Side-chain replacements in a nanobody against a Pseudomonas syringae group lipoprotein

The target was a lipoprotein from the Pseudomonas syringae group.

Target sequence: MEFSGWAIDTANQDAPKEIRLRLSGYKGTPTTFKDPVIVDRPDLVKVFNNEKLLKTGFALKADLSPLESGGYSVVIEIPGTTSSTLCQTKVLLVIE

Starting nanobody, numbered sequentially and not by an antibody scheme: EVQLVESGGGLVQAGGSLRLSCVASGITIEDETLAWYRQPPGNERDWVATILPYGTLYADSVKGRFTVSRDNAKNTLYLQMNSLEPEDTATYYCWDLDRNIWGQGTLVTVSS

Here is the predicted structure of the unmutated complex.
């Protein structure tokens, strides 16, 4: 399954150094996917008047076959030096 | 129908403060990406500030003077403007990034 979106390191007003995708089910630890394809976002550079924001888009193909059936929340993780920033999305993923 | 309605503009002296409001209807603002823009008289619309679910962004010209915030209970976006300068005179708009929806604007005039 392919997930796409964008994220900004708001503390530095810069593109994040790393983007991860977390899928959180009802129980257990979240499943994390790493190393998305980075996608240029010249539209966001224009919107925020900041050339540093070009590489803020992402696309990630995730293998969901190991996941149990059920509902999952989709969270974008931006790892930081001391802690990660988590963006809870409005997407509910249902695996049948 | 999604609507954004700005209010709180007016005439203020330089060095003064003003708080703008943007009331949303048809959406819940809690996890939305919302922004403030301004259009000075005779000029293009300029980005001012953005609130994301996980943080805020500011134009260099307003950083340290303006604060964007939201009140989820009132479904309202705010722009607190401090240390106002005549160059801050503009019509201020709120904007929903994902839906590309604009409010009608509220005029702020800063006198010297």
């Amino acid at each position: 399954m392919e997930f796409s979106g964008w994220a900004i390191d708001t503390a530095n007003q810069d593109a994040p150094k790393e983007i991860r995708l977390r899928l959180s089910g009802y129980k257990g630890t979240p499943t994390t996917f790493k190393d998305p394809v980075i996608v240029d976002r010249p539209d966001l550079v224009k919107v925020f008047n900041n050339e540093k924001l070009l590489k803020t888009g992402f696309a990630l193909k995730a293998d969901l076959s190991p996941l149990e059936s059920g509902g999952y929340s989709v969270v974008i993780e931006i790892p930081g030096t001391t802690s990660s920033t988590l963006c809870q999305t409005k997407v509910l993923l249902v695996i049948e | 129908e999604v609507q954004l309605v700005e209010s709180g503009g007016g005439l203020v002296q330089a060095g003064g403060s003003l708080r703008l409001s943007c009331v949303a209807s048809g959406i819940t603002i809690e996890d939305e990406t919302l922004a403030w823009y301004r259009q000075p008289p005779g000029n293009e619309r300029d980005w001012v500030a953005t609130i994301l679910p996980y943080g805020t962004l500011y134009a260099d010209s307003v950083k340290g003077r303006f604060t964007v915030s939201r009140d989820n209970a009132k479904n309202t976006l705010y722009l607190q403007m401090n240390s106002l300068e005549p160059e801050d005179t503009a019509t201020y708009y709120c904007w929903d990034l994902d839906r590309n929806i604009w409010g009608q604007g509220t005029l702020v005039t800063v006198s010297s």

Nothing here was measured; every structure and every effect on binding is a prediction.

The first mutant changed P to Q at position 53, in the binder's CDR2, and it ranked higher than the starting design. The proline had made no lasting contact with the target. Glutamine lay against target C87 and Q88 and formed a hydrogen bond to the backbone of Q88. Both residues belong to a strand, and a flexible side chain ending in an amide is well suited to reaching a strand's free backbone groups, which probably accounted for the gain. This mutant became the current lead.

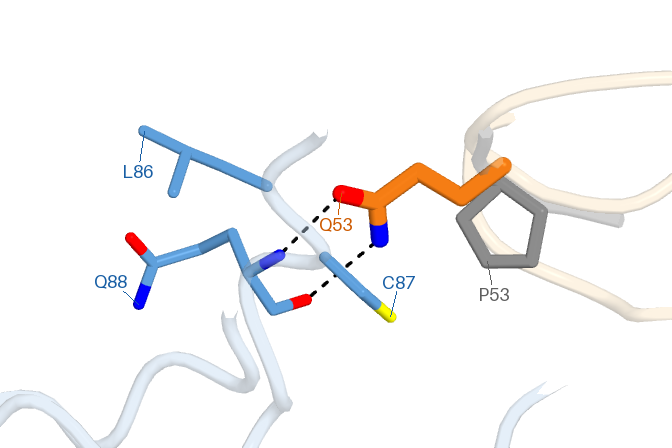
P to Q at binder position 53, with the old side chain in gray, the new one in orange and target L86, C87 and Q88 in blue. Here and below, any dashes link polar atoms that lie close in one sampled model; the text counts only contacts that most of the models share.

Q to H at position 53 came next, and predicted affinity fell. Histidine kept the contacts with target C87 and Q88, including the hydrogen bond to the backbone, but the neighbouring binder residue Y54 lost its contact with target I78. The stiffer ring may have made that bond only by shifting the loop a little. The current lead kept Q53.

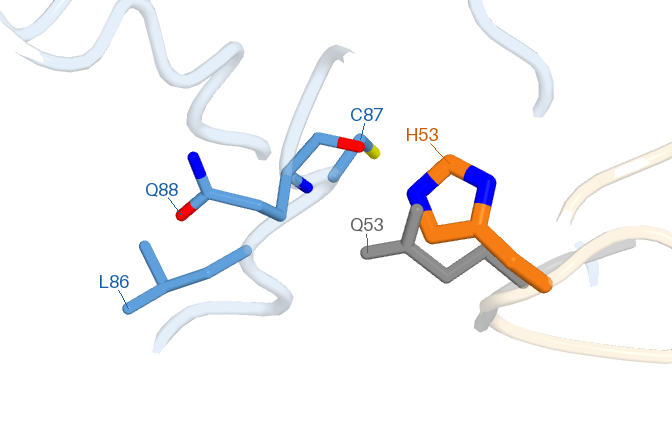
Q to H at binder position 53, beside target L86, C87 and Q88.

With Y to V at position 54, also in CDR2, the binder was far less likely to bind, by the model. The tyrosine had hydrogen-bonded to the backbone of target I8 while resting against target T10, I78, T85 and C87, bridging a loop and the nearby strands. The mutant could not be placed on the target with confidence. Valine is short and has no polar tip, so it presumably could neither span that surface nor make the bond. Y54 stayed.

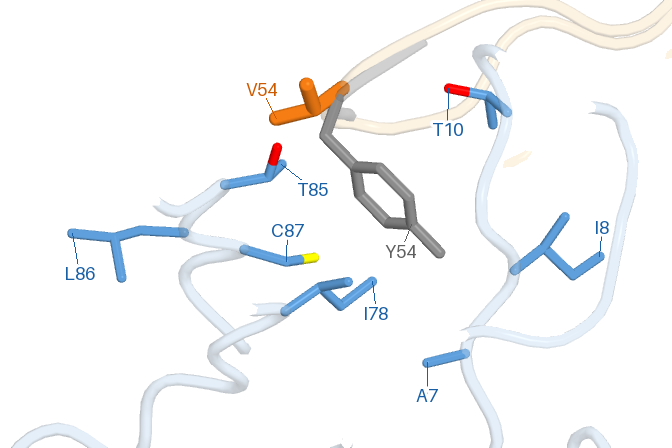
Y to V at binder position 54, among target A7, I8, T10, I78, T85, L86 and C87.

In CDR1, the replacement of T to S at position 33 ranked lower than the current lead. Threonine and serine each only grazed target W6, so the contacts did not explain the difference. The methyl group of threonine may have helped hold the binder's own structure in shape. The replacement was dropped.

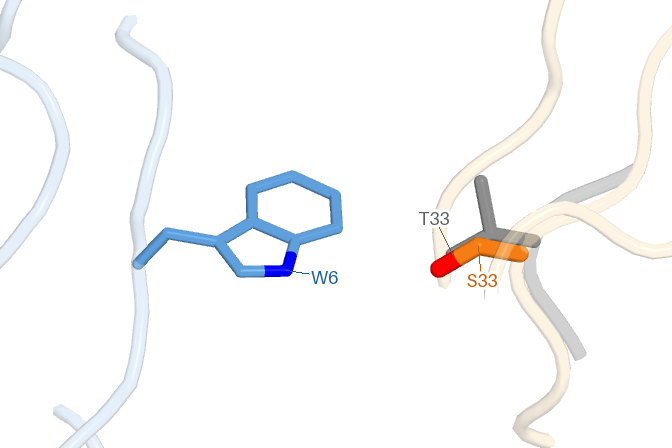
T to S at binder position 33, near target W6.

The mutant with L to R at position 57, in CDR2, was predicted to bind far more weakly. Leucine had nestled among target I8, T10, Q13 and F48, whereas the arginine mutant had no reliable bound arrangement. Target I8 and F48 give this site a largely nonpolar character, and a long, charged side chain would probably be both crowded and poorly solvated there. The current lead was unchanged.

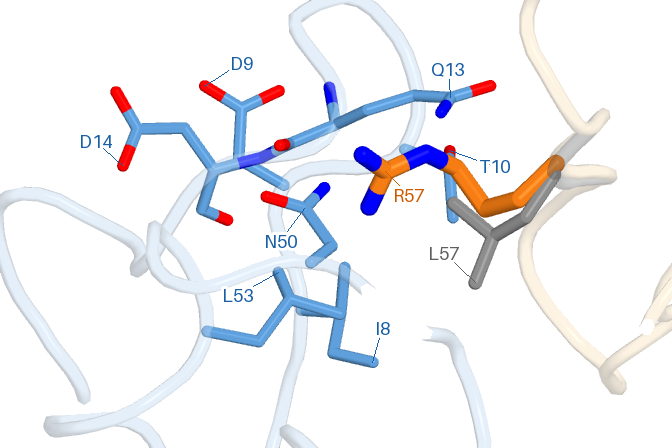
L to R at binder position 57, laid onto the earlier design's pose, with target I8, D9, T10, Q13, D14, N50 and L53.

After T to I at position 56, in CDR2, predicted affinity fell. Both side chains made only glancing contact with target T10 and Q13, which left the result without a clear cause at the interface. One possibility was that a mostly exposed position disfavored the exchange of a hydroxyl for more hydrocarbon. T56 was retained.

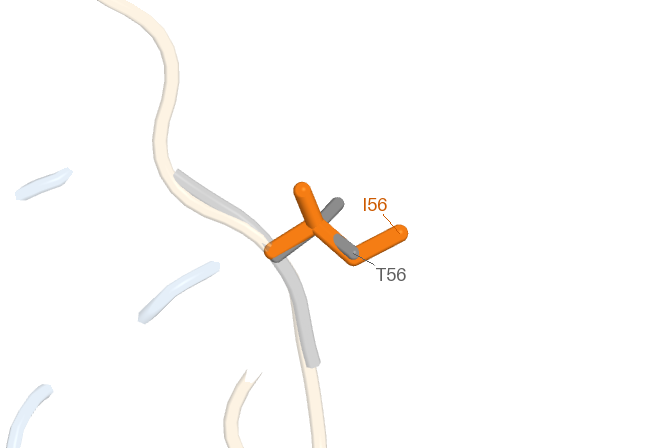
T to I at binder position 56, with no target residue close enough to be drawn.

The adjacent CDR2 residue was changed from G to Q at position 55, and this mutant ranked far lower. Glycine had only brushed target T10, yet with glutamine the model found no convincing complex. Glycine fits tight spaces and adopts backbone angles that strain other residues. A side chain here may have run into the target or distorted the turn that presents binder Y54. The mutant was set aside.

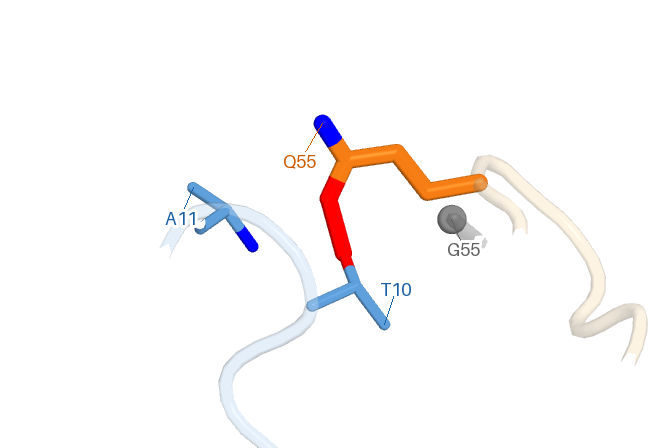
G to Q at binder position 55, next to target T10 and A11.

G to D at position 55 made the binder far less likely to bind, by the model. In place of the light contact between glycine and target T10, there was again no dependable placement. A neutral side chain and a shorter, charged one had now fared alike, suggesting that the loss of glycine mattered more than charge. G55 stayed in the current lead.

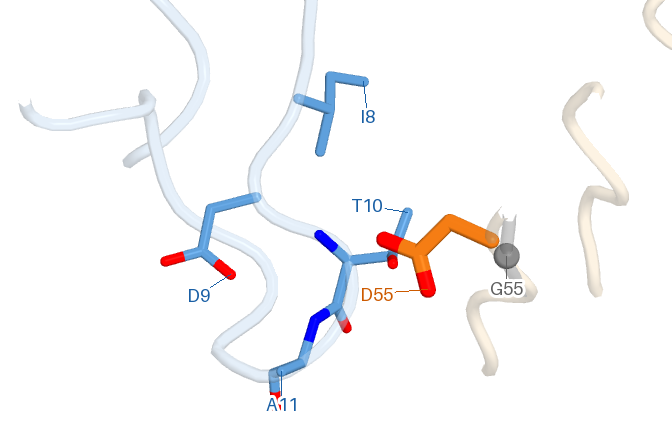
G to D at binder position 55, laid onto the earlier design's pose, with target I8, D9, T10 and A11.

In CDR3, L to P at position 97 brought a large fall in predicted affinity. In the current lead, leucine rested on target F48, while proline held no consistent contact. The losses extended further: binder Y37 gave up its hydrogen bond to the backbone of target V47, and binder W95 came away from the same residue. Proline restricts the backbone and lacks an amide hydrogen, so it probably reshaped CDR3 and loosened the fit along the target helix. It was not carried forward.

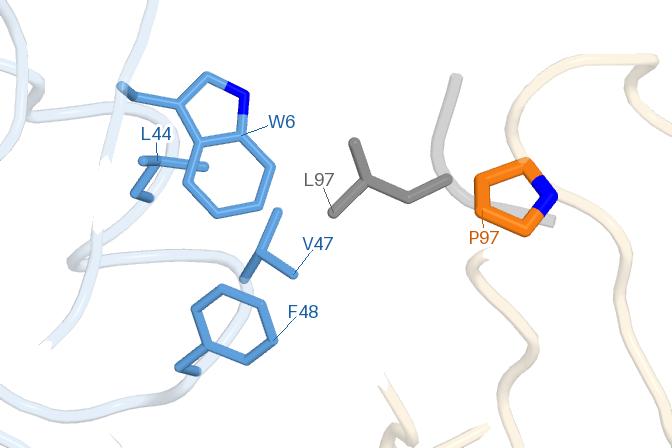
L to P at binder position 97, facing target W6, L44, V47 and F48.

The mutant with T to Q at position 56, in CDR2, ranked about level with the current lead. Like threonine, glutamine only skimmed target T10 and Q13. Taken with the isoleucine result, this suggested a peripheral position that accepted another polar residue but gained nothing from extra length. The current lead kept T56.

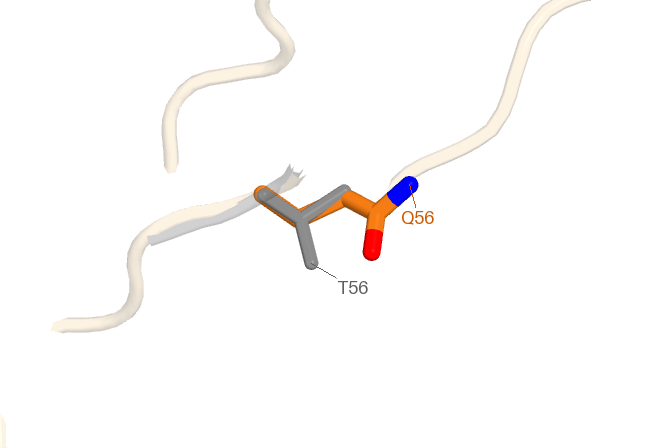
T to Q at binder position 56, where no target residue lies near enough to be shown.

With Q to M at position 53, the binder was predicted to bind much more weakly. Methionine still lay against target C87 and Q88, but the hydrogen bond to the Q88 backbone was gone. The two side chains have similar reach, so the result pointed to the amide as the useful feature. The missing bond alone did not explain so large a fall, since the original proline had also lacked it; methionine may additionally have covered a polar backbone group without satisfying it. Q53 was kept.

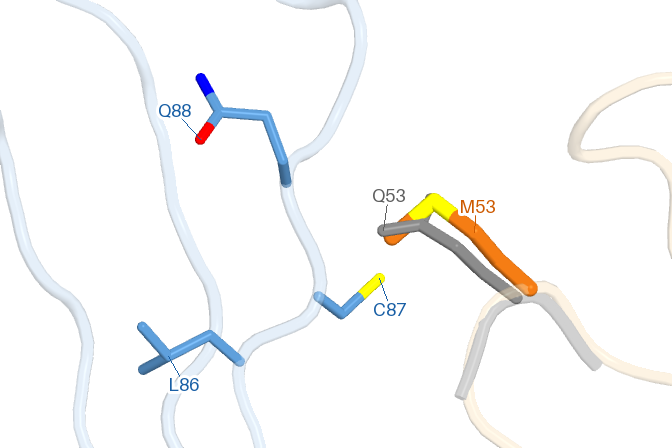
Q to M at binder position 53, alongside target L86, C87 and Q88.

Predicted affinity fell steeply with L to K at position 52, in CDR2. Leucine had leaned on target W6, and the lysine mutant gave no trustworthy bound structure. A branched hydrocarbon suits the broad ring of tryptophan. Lysine can sit favorably over aromatic rings in some geometries, but here the cost of partly burying its charge probably dominated. L52 remained.

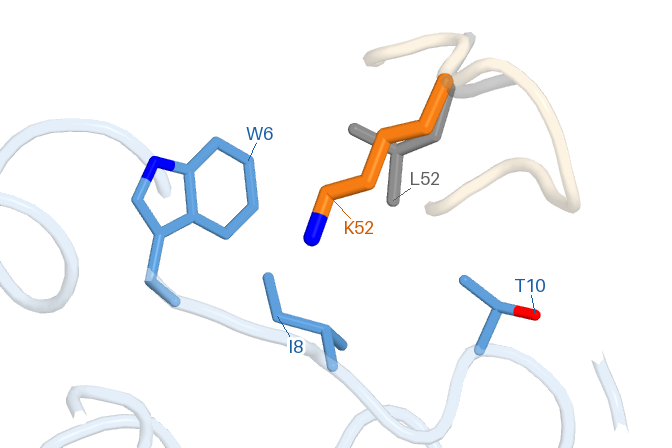
L to K at binder position 52, laid onto the earlier design's pose, with target W6, I8 and T10.

Y to P at position 54 ranked far below the current lead. The model could not settle on a complex, where tyrosine had supplied a hydrogen bond to target I8 and contacts with target T10, I78, T85 and C87. Proline has neither the reach nor the hydroxyl, and it may also have bent the loop. Valine had fared similarly, so removal of the tyrosine side chain seemed explanation enough. The replacement was discarded.

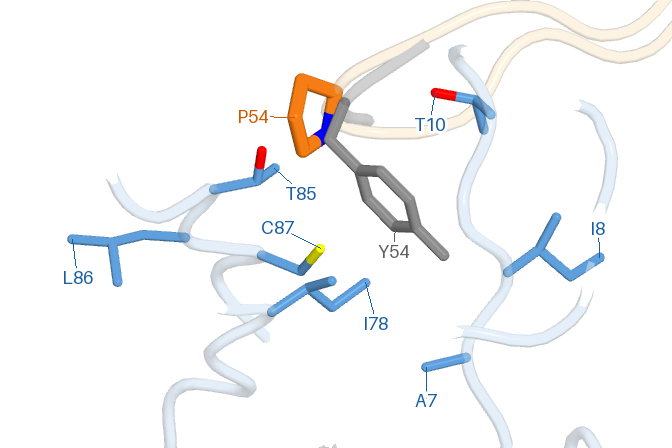
Y to P at binder position 54, among target A7, I8, T10, I78, T85, L86 and C87.

The mutant with L to F at position 97, in CDR3, was predicted to bind more tightly. Leucine had reached only target F48, whereas phenylalanine kept that contact and also met target W6, L44 and V47. These residues form a hydrophobic patch between a strand and a helix, and the larger, flat ring probably covered it more completely. This mutant became the current lead, carrying Q53 and F97.

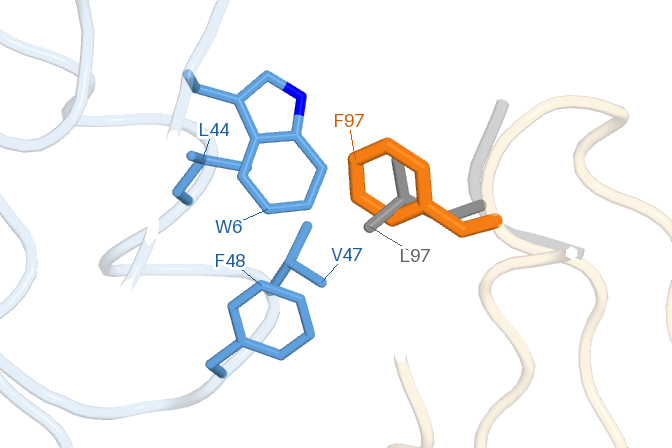
L to F at binder position 97, facing target W6, L44, V47 and F48.

When CDR2 was changed from L to M at position 57, predicted affinity rose. Methionine touched the same target residues as leucine, namely I8, T10, Q13 and F48, and binder F97 lost its contact with target V47. The contacts therefore did not account for the gain. An unbranched, flexible side chain may simply have conformed better to the site while remaining nonpolar. M57 joined Q53 and F97 in the current lead.

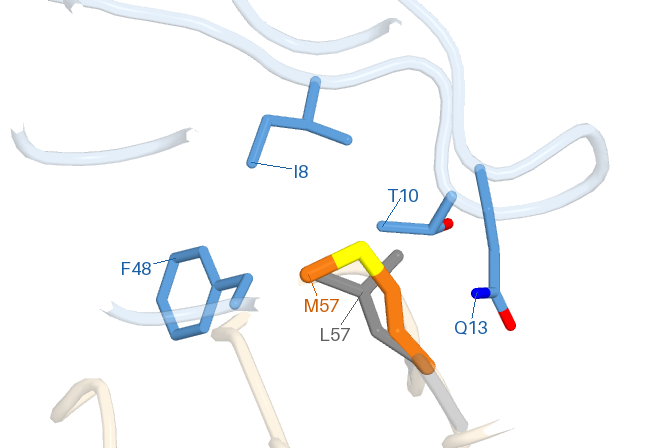
L to M at binder position 57, with target I8, T10, Q13 and F48.

M to S at position 57 left the binder much less likely to bind, by the model. Methionine had occupied the space among target I8, T10, Q13 and F48, and with serine the binder's placement became uncertain. A small polar group probably left that space unfilled. Together with the arginine result, this implied a need for a medium-sized nonpolar side chain. M57 was retained.

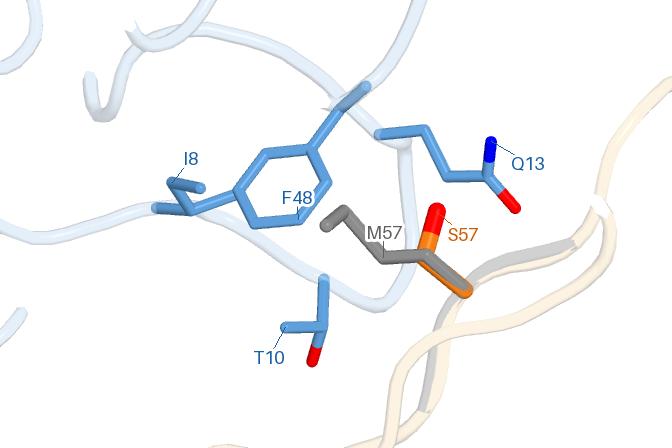
M to S at binder position 57, laid onto the earlier design's pose, with target I8, T10, Q13 and F48.

The replacement of Y to F at position 54 ranked far lower than the current lead. Phenylalanine lost the hydrogen bond to the backbone of target I8 and the contacts with target T10, I78 and T85, keeping only C87. Binder F97 regained target V47, which did not compensate. Because the two side chains differ only by a hydroxyl, this mutant isolated that group's contribution. Its hydrogen bond appeared to hold the ring where the other contacts could form. Y54 stayed.

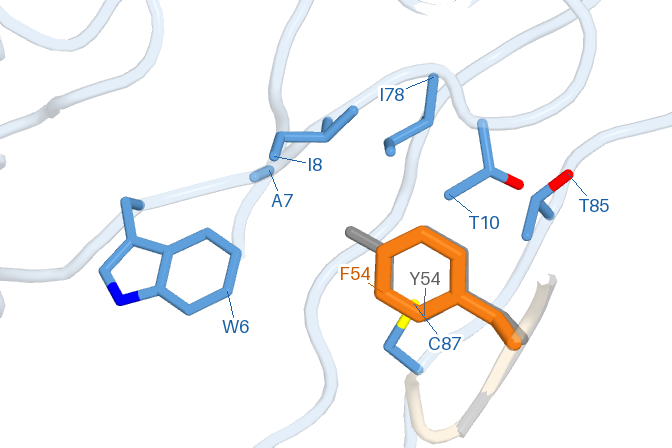
Y to F at binder position 54, with target W6, A7, I8, T10, I78, T85 and C87.

At the start of CDR2, T to W at position 50 caused a sharp fall in predicted affinity. Threonine had sat against target F48, and tryptophan touched both V47 and F48. At the same time, binder W95 lost target V47 and binder F97 lost target F48. The bulky ring seemed to have won its place on the helix by displacing the CDR3 residues already there. The current lead kept T50.

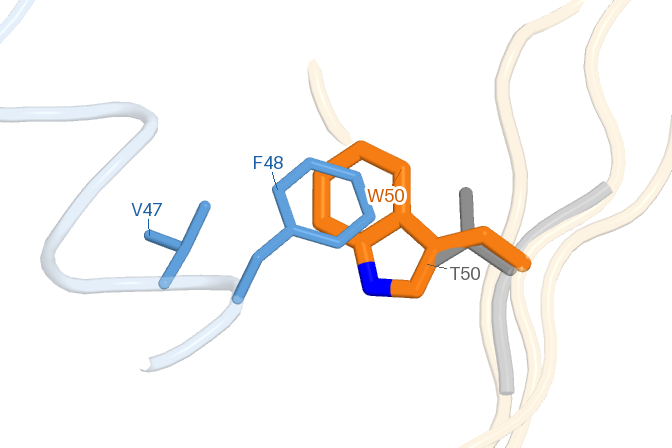
T to W at binder position 50, against target V47 and F48.

The mutant with F to L at position 97 restored the original CDR3 residue and was predicted to bind more weakly. Phenylalanine had contacted target W6, L44 and F48, while leucine reached only F48. The advantage of the aromatic ring thus held with M57 present, consistent with better coverage of the hydrophobic patch. F97 was kept.

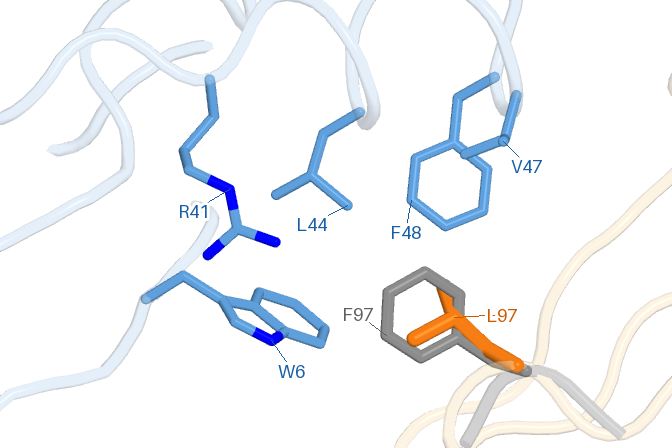
F to L at binder position 97, with target W6, R41, L44, V47 and F48.

The best design overall combined P to Q at position 53, L to M at position 57 and L to F at position 97. It ranked far higher than the starting nanobody, and its interface was predicted with confidence.

Final sequence: EVQLVESGGGLVQAGGSLRLSCVASGITIEDETLAWYRQPPGNERDWVATILQYGTMYADSVKGRFTVSRDNAKNTLYLQMNSLEPEDTATYYCWDFDRNIWGQGTLVTVSS

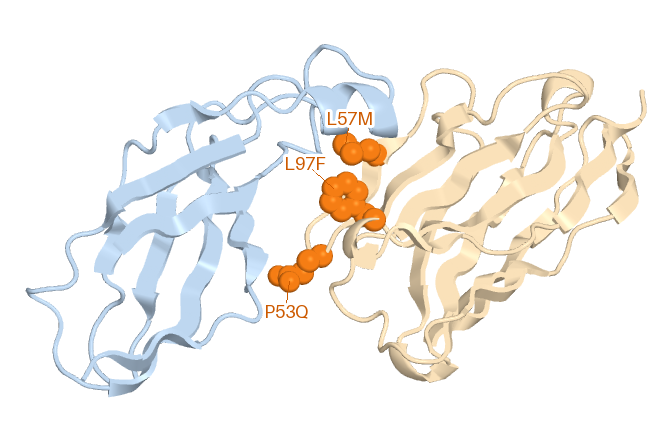
The whole final complex, with the target in pale blue, the binder in pale orange and the side chains that differ from the start as orange spheres.

Against this target, the predictions favored a CDR2 whose side chains hydrogen-bonded to the target backbone. Binder position 54 needed tyrosine, hydroxyl included, to bond to target I8 and lie across T10, I78, T85 and C87. Position 53 did best with glutamine reaching target Q88, and position 55 with glycine. Around these, the model preferred nonpolar side chains of fitting size: leucine at 52 on target W6, methionine at 57 near target I8 and F48, and phenylalanine at 97 over target W6, L44 and F48. Threonine at 50 appeared to leave room for CDR3, threonine was preferred to serine at 33, and either threonine or glutamine served at 56.

The final modelled interface also included binder residues that were never varied, so their preferences remained untested. E32 formed a salt bridge with target K90, Y37 hydrogen-bonded to the backbone of target V47, and the backbone of Y58 bonded to target Q13. Binder W47 and W95 rested on target F48 and V47, respectively.

The predictions argued against a positive charge at binder position 52 or 57, a small polar residue at 57, a nonpolar residue at 53 or 56, and giving up Y54 or G55. They also disfavored proline at 97 and a bulky ring at 50, both of which cost contacts that other binder residues had made with the target helix.